User: The target is a DUF427 domain-containing protein from Alphaproteobacteria.

Target sequence: MSATTIGHPAFKDAIRNPANADHLMVLQPVDRPVEIQLAGRTIARTTQAIRLVEIGRGVYPPRIYLPLADATVPLETVDKSTHCPLKGDAVYHAVDGVEVGWSYKSLDFAAAIDGLISFDGPTIRMIEDESTED

Starting minibinder: QRPRYSRRERRFQAAVRESVRSIPPGDRLGFLLLIAAALLRFGMRFPTEREMRRLYAEARREYEARQ

In silico complex, binder last:
């Protein structure tokens, strides 16, 4: 375990790469609804989004993940895979032939991100409601 | 790791790189962790410029308290 992360409360629940304890992520619940749109079309809506903060060569930009089950349209699997020693094997997804994001088949120590998708693309828009009280 | 970043993501990464330039090289990883801790404390996805200044102020206060 690296001395740089010992004792700081923000990292008490960090998930660490067993081969490199300085490569880590923290998952934090998003406590408001999240909607994902593809070119104006809603393709996911969730109250179970998480914010993932990853540290590797630096601090990576925070990224939203949400359960695959909260997609509101069929997701196609793209014939593409990548590997992360922290997050596992990425499965890539498309909607109507347009690649829209990836999810992980997680490694055993990182089960918390298993089956979570992050949406990405030039026509992807994420909407976070500031209040759930309408 | 994602091979391409959006303009906002690239701006975030540039701001992080700039934030550590005044930190001694041996302390930079520790300072990056304090920036990450501030991100987690404040729940930010894509900090605005004002929010980036808040993150730096928080990280710098904690860094200086540890000297």
């Amino acid at each position: 375990m690296s001395a740089t992360t010992i004792g700081h409360p923000a990292f008490k629940d960090a998930i660490r790469n067993p081969a490199n304890a300085d490569h880590l992520m923290v998952l934090q619940p998003v406590d408001r609804p999240v909607e994902i749109q593809l070119a104006g079309r809603t393709i996911a809506r969730t109250t179970q989004a998480i914010r993932l903060v990853e540290i590797g060569r630096g601090v990576y930009p925070p990224r939203i993940y949400l359960p695959l089950a909260d997609a509101t349209v069929p997701l196609e699997t793209v014939d593409k895979s990548t590997h992360c020693p922290l997050k596992g094997d990425a499965v890539y997804h498309a909607v109507d032939g347009v690649e829209v994001g990836w999810s992980y088949k997680s490694l055993d120590f990182a089960a918390a991100i298993d089956g979570l998708i992050s949406f990405d693309g030039p026509t992807i828009r994420m909407i976070e409601d500031e209040s759930t009280e309408d | 790791q994602r091979p391409r970043y959006s303009r906002r993501e690239r701006r975030f990464q540039a701001a992080v790189r700039e934030s550590v330039r005044s930190i001694p090289p041996g302390d930079r990883l520790g300072f990056l962790l304090l920036i990450a801790a501030a991100l987690l404390r404040f729940g930010m996805r894509f900090p605005t410029e004002r929010e980036m200044r808040r993150l730096y102020a928080e990280a710098r206060r904690e860094y200086e308290a540890r000297q």

Advisor: All structures and binding outcomes here are computed predictions, without experimental support.

User: In the binder's first helix, Glu9 touches target Pro61 and forms a salt bridge with Arg63. In its second, Leu32 lies against target Gly58 and Val59. What would you expect from E9P+L32I?

Advisor: Expect much weaker binding, with no reliable placement of the binder. Proline removes the charge and may disrupt the helix, though either edit could be responsible.

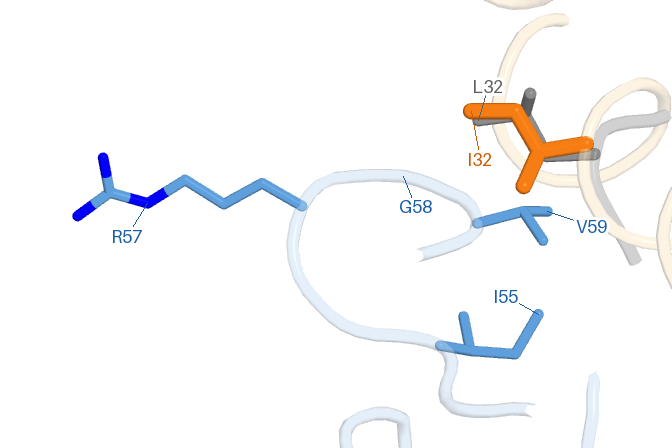
L32I, with the old side chain gray, the new one orange, and target Ile55, Arg57, Gly58 and Val59 blue. Here and below, any dashes link polar atoms that lie close in one sampled model; the text follows the consensus of the predictions, so the two can differ.

User: E9W+A36E replaces that same glutamate and second-helix Ala36, which nestles against target Phe11, Ile55 and Val59. Is binding tightened or loosened?

Advisor: Greatly loosened, the prediction suggests, and no convincing complex forms. Burying a charge among hydrophobic residues and losing the salt bridge could both hurt.

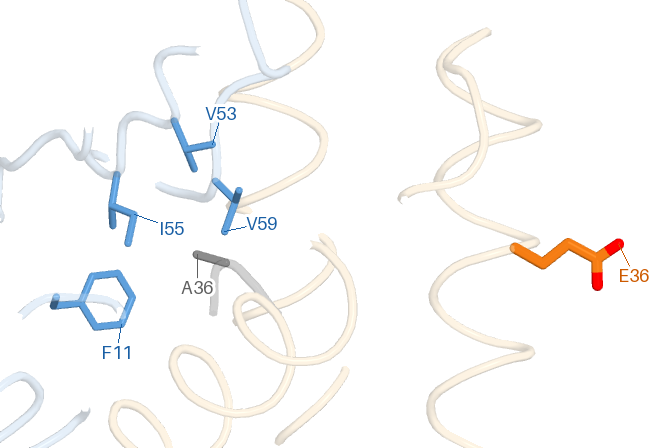
A36E laid onto the parent's pose, beside target Phe11, Val53, Ile55 and Val59.

User: Second-helix Leu40 contacts target Ala10, Val26, Gln28 and Val53, while binder Arg41 has no steady partner. Does the L40D+R41V mutant show enhanced affinity over the parent?

Advisor: No, predicted affinity is sharply diminished, and the binder's position becomes uncertain. Aspartate probably suits that largely nonpolar patch poorly, although its effect isn't isolated.

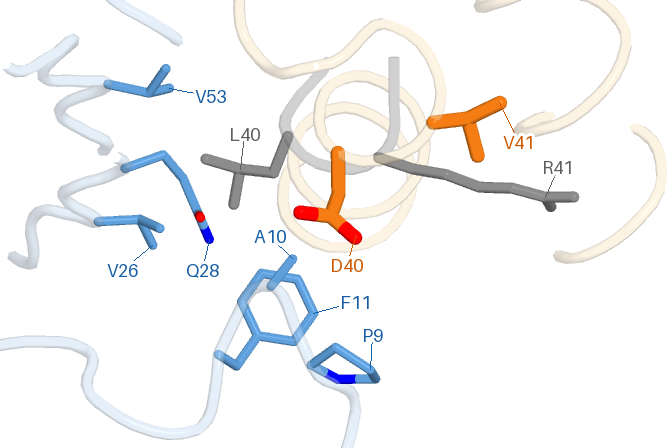
L40D+R41V near target Ala10, Phe11, Val26, Gln28 and Val53.

User: L34W+A36T changes binder Leu34, which grazes target His8, and the enclosed Ala36. Say what it does to the interaction.

Advisor: It loosens the predicted interaction severely, leaving no trustworthy pose. Branched threonine may fit the helix badly, or tryptophan may be too bulky.

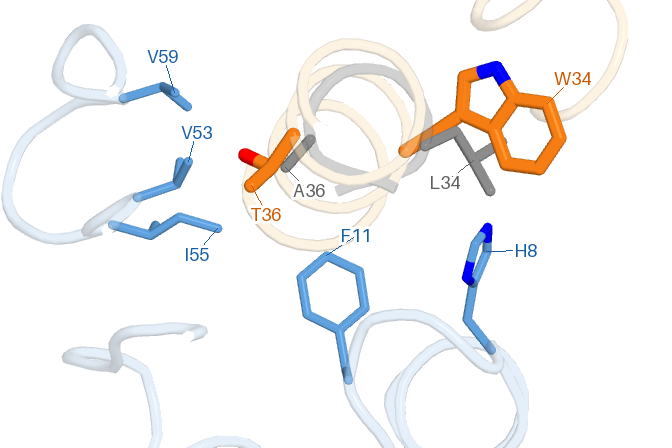
L34W+A36T near target His8, Phe11, Ile55 and Val59.

User: True or false: E9D, shortening the binder's acid beside target Pro61 and Arg63, strengthens binding.

Advisor: False; predicted binding gets weaker. Those contacts survive, so they don't explain it. Aspartate's lower helix propensity might.

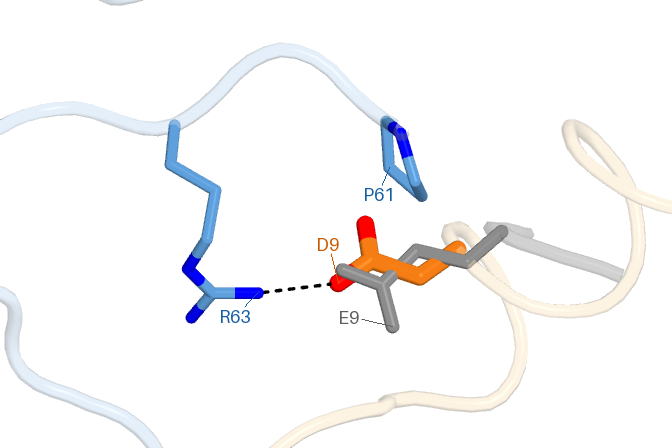
E9D beside target Pro61 and Arg63.

User: In the binder's opening loop, Arg2 touches target Trp102 and pairs with Asp120, close to the like-charged Arg63. Binder Tyr5 rests on target Pro61. What would you expect from R2W+Y5D?

Advisor: Expect weaker binding, likely. Neither replacement holds a steady contact, which apparently outweighs any relief from charge repulsion.

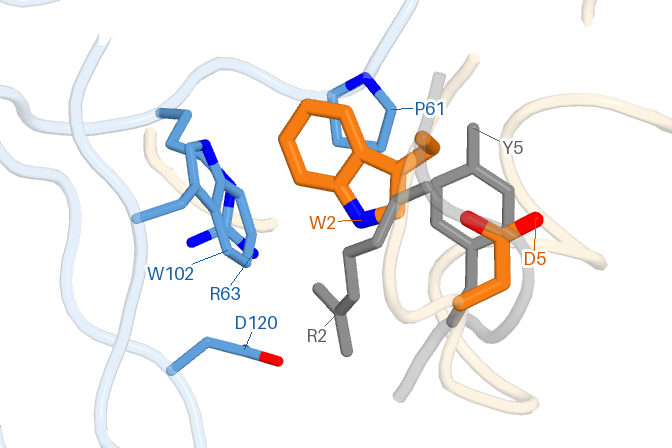
R2W+Y5D with target Pro61, Arg63, Trp102 and Asp120.

User: Met52, in the binder's third helix, has no stable contact with the target. With M52W, is binding tightened or loosened?

Advisor: Loosened, by the look of the prediction. Tryptophan doesn't engage the target either, and binder Glu62 loses its hydrogen bond to target His8, suggesting an indirect effect.

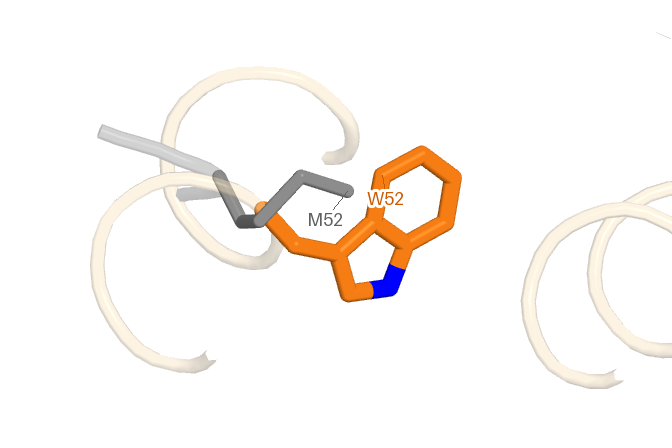
M52W, with no target residue near enough to draw.

User: E62R replaces that third-helix partner of target His8. Is affinity enhanced over the parent?

Advisor: No, computed affinity is diminished. Arginine finds no lasting partner, and the binder shifts, bringing its Leu32 against target Ile55 and its Leu40 against target Phe11. Those gains seemingly don't repay the lost hydrogen bond.

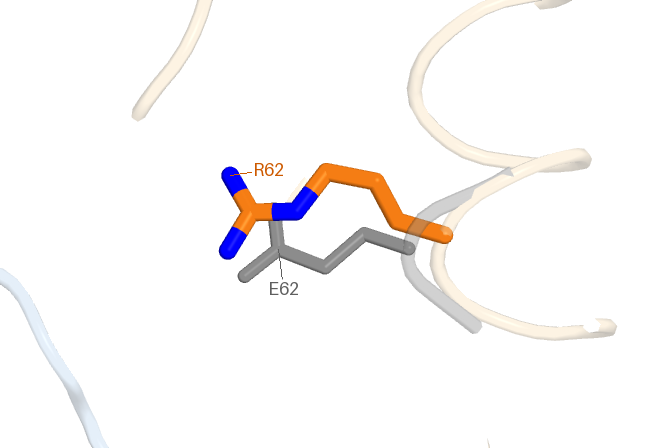
E62R, with the parent laid onto the new pose and no target residue near enough to draw.

User: Leu29, in the binder's second helix, touches target Thr4 and Asp22. Say what L29Q does.

Advisor: It tightens the modelled interaction, and this mutant becomes the parent. Glutamine stays against target Asp22 and hydrogen-bonds to its backbone. A polar side chain plausibly suits this spot better, even though binder Gly43 loses its backbone hydrogen bond to target Arg51.

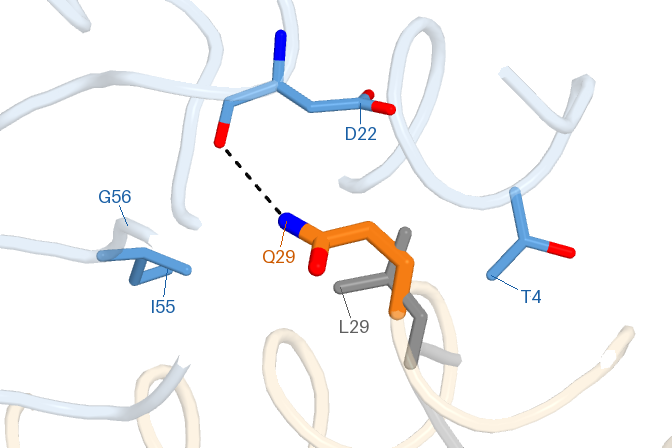
L29Q near target Thr4, Asp22, Ile55 and Gly56.

User: Binder Leu40 now contacts target Phe11, Val26, Gln28 and Val53, and binder Arg41 brushes target His8. True or false: L40D+R41L strengthens binding.

Advisor: False; binding is predicted to weaken. Aspartate touches target His8 and Ala10 and hydrogen-bonds to Gln28, but leaves the valines. Lost hydrophobic contact is the likely cost, though again both positions change.

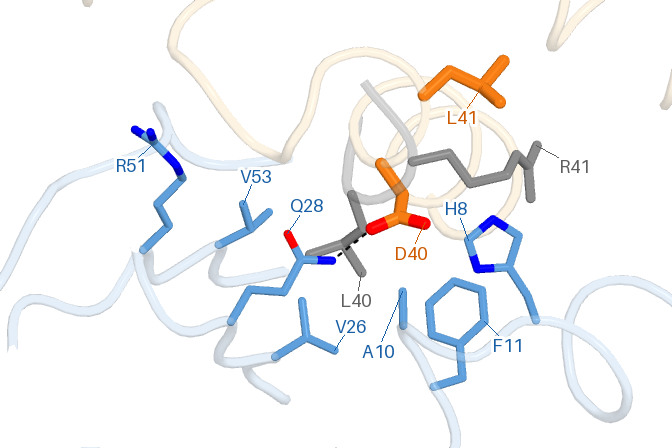
L40D+R41L among target His8, Ala10, Val26, Gln28 and Val53.

User: Binder Leu32 lies on target Gly58 and Val59, while Gly43, in a binder loop, only skims target Gln28 and Arg51. What would you expect from L32K+G43R?

Advisor: Expect stronger binding, probably; this becomes the parent. Lysine keeps leucine's contacts, adds target Ile55 and hydrogen-bonds to the Gly56 and Arg57 backbone. Arginine lies along target Gln28, forms a salt bridge with Asp31 and hydrogen-bonds to Pro29's backbone. Its own backbone bonds to target Arg51, despite their like charges. Either edit's polar contacts could explain the gain.

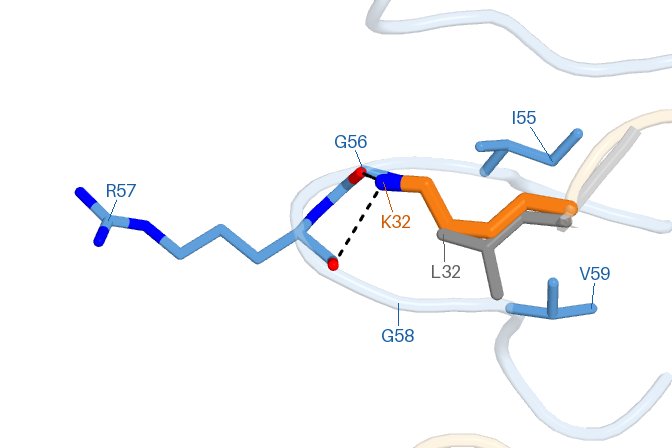
L32K beside target Ile55 through Val59.

User: Ala37, in the binder's second helix, sits against target Phe11. Does A37Y enhance affinity?

Advisor: No, it is greatly diminished in the prediction. Tyrosine reaches target His8, Ala10 and Phe11, but the binder moves: its Phe12 leaves target Tyr60 and Pro61, and its Arg2 loses target Asp120. The ring probably needs more room than this site offers.

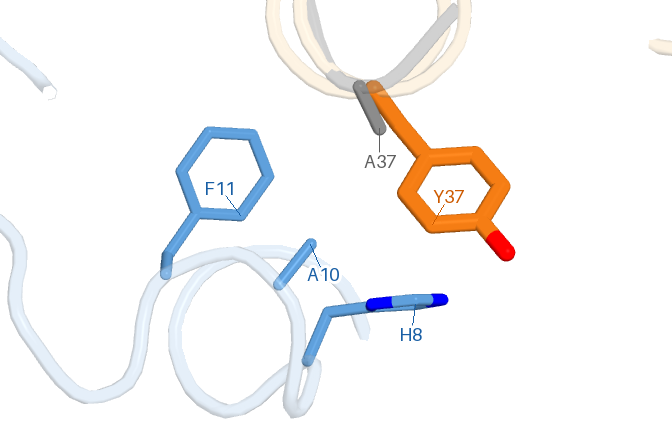
A37Y against target His8, Ala10 and Phe11.

User: Binder Leu34 now touches target Thr5, and binder Arg43 has its polar network around target Asp31. Say what L34E+R43F does.

Advisor: It loosens the predicted interaction drastically. Glutamate hydrogen-bonds to target His8, while phenylalanine merely leans on Arg51. The pose changes, and binder Arg2 leaves target Trp102 and Asp120. Losing the network is a plausible cause, though not an isolated one.

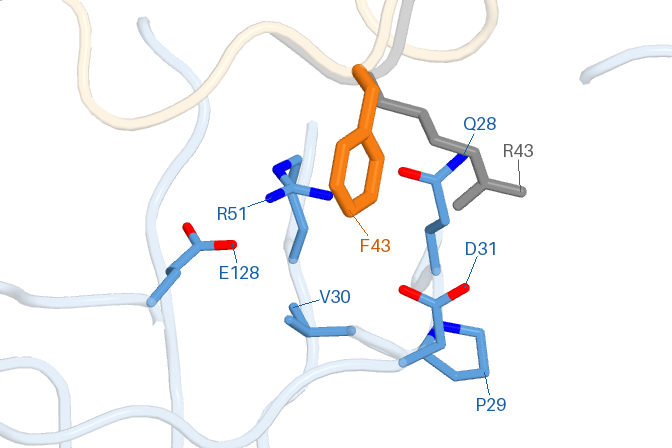
R43F near target Gln28, Pro29, Asp31 and Arg51.

User: Q29K+R43T replaces the same arginine and the glutamine bonded to target Asp22's backbone. Is binding tightened or loosened?

Advisor: Much loosened, as modelled. Lysine forms a salt bridge with target Asp22, but threonine keeps only the Gln28 contact. The binder again shifts and its Arg2 disengages. Both mutants lacking Arg43 fare badly, suggesting that it helps anchor the binder.

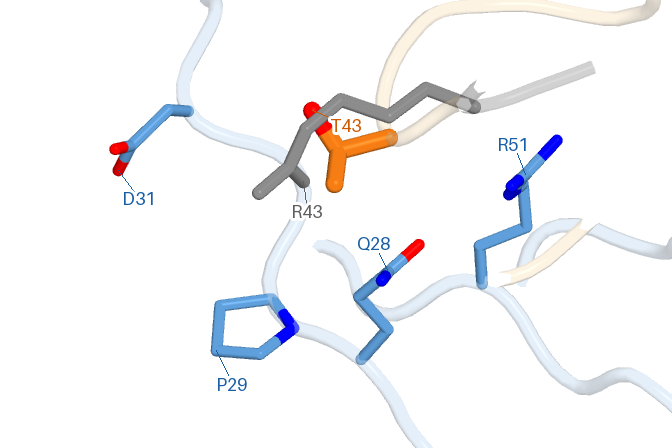
R43T near target Gln28, Pro29, Asp31 and Arg51.

User: Binder Ala36 touches target Phe11 and Ile55, and third-helix Arg66 hydrogen-bonds to target Thr4's backbone. True or false: A36M+R66Q strengthens binding.

Advisor: False; predicted binding is essentially unchanged, so the parent stays. Methionine additionally reaches target Val26, Val53 and Glu54, while glutamine touches Ile6 and bonds to Gly7's backbone. Losses elsewhere, including binder Arg43's bond to target Pro29, may offset these gains.

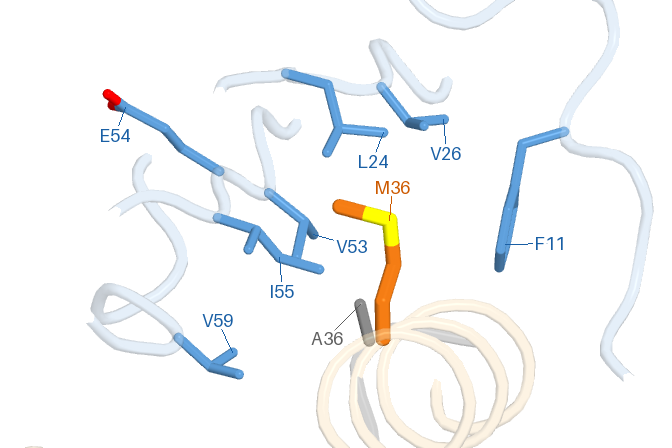
A36M among target Phe11, Val26, Val53, Glu54 and Ile55.

User: Binder Lys32 lies along target Ile55 through Val59, bonding to the backbone, while binder Met52 has no steady partner. What would you expect from K32L+M52W?

Advisor: Expect stronger binding, probably, and both edits are kept. Leucine touches just target Gly58 and Val59, and tryptophan still has no steady target contact. The contacts don't explain the gain. Since M52W alone hurts the starting design, its effect may depend on context.

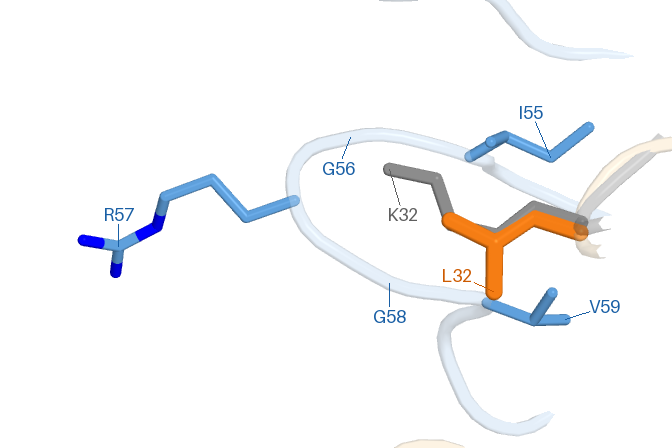
K32L beside target Ile55 through Val59.

User: Which design is best overall?

Advisor: That mutant, which differs from the start by L29Q+G43R+M52W and is predicted to bind far better: QRPRYSRRERRFQAAVRESVRSIPPGDRQGFLLLIAAALLRFRMRFPTEREWRRLYAEARREYEARQ

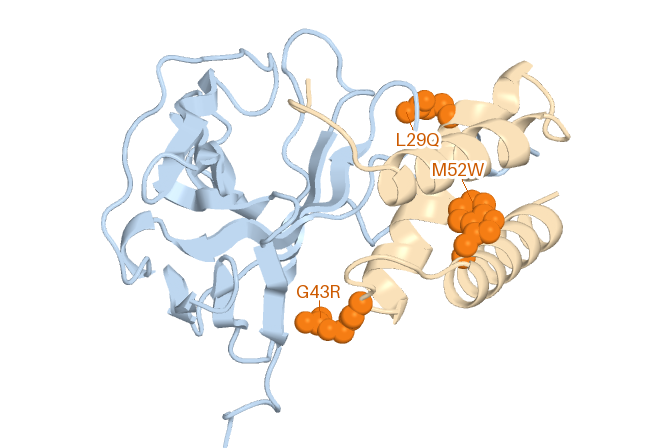
The final complex, with the target pale blue, the binder pale orange and side chains that differ from the start as orange spheres.

User: What does this target want from a binder?

Advisor: The predictions favor a hydrophobic center: binder Phe12 over target Val59 through Pro62, binder Leu32 on target Val59, binder Ala36 and Ala37 against target Phe11, and binder Leu40 on target Val26 and Val53. Position 37 seems to need a small side chain, whereas 36 appears to tolerate methionine.

Around that center, they favor polar partners: binder Glu9, Gln29, Arg43 and Glu62 meet target Arg63, Asp22, Asp31 and His8, respectively. The binder's Arg2 and Tyr5 add contacts with target Trp102 and Pro61.

They argue against acids at binder positions 36 and 40, a large ring at 37, shortening Glu9, reversing Glu62's charge and replacing Arg43, though the evidence at 36, 40 and 43 comes only from paired edits.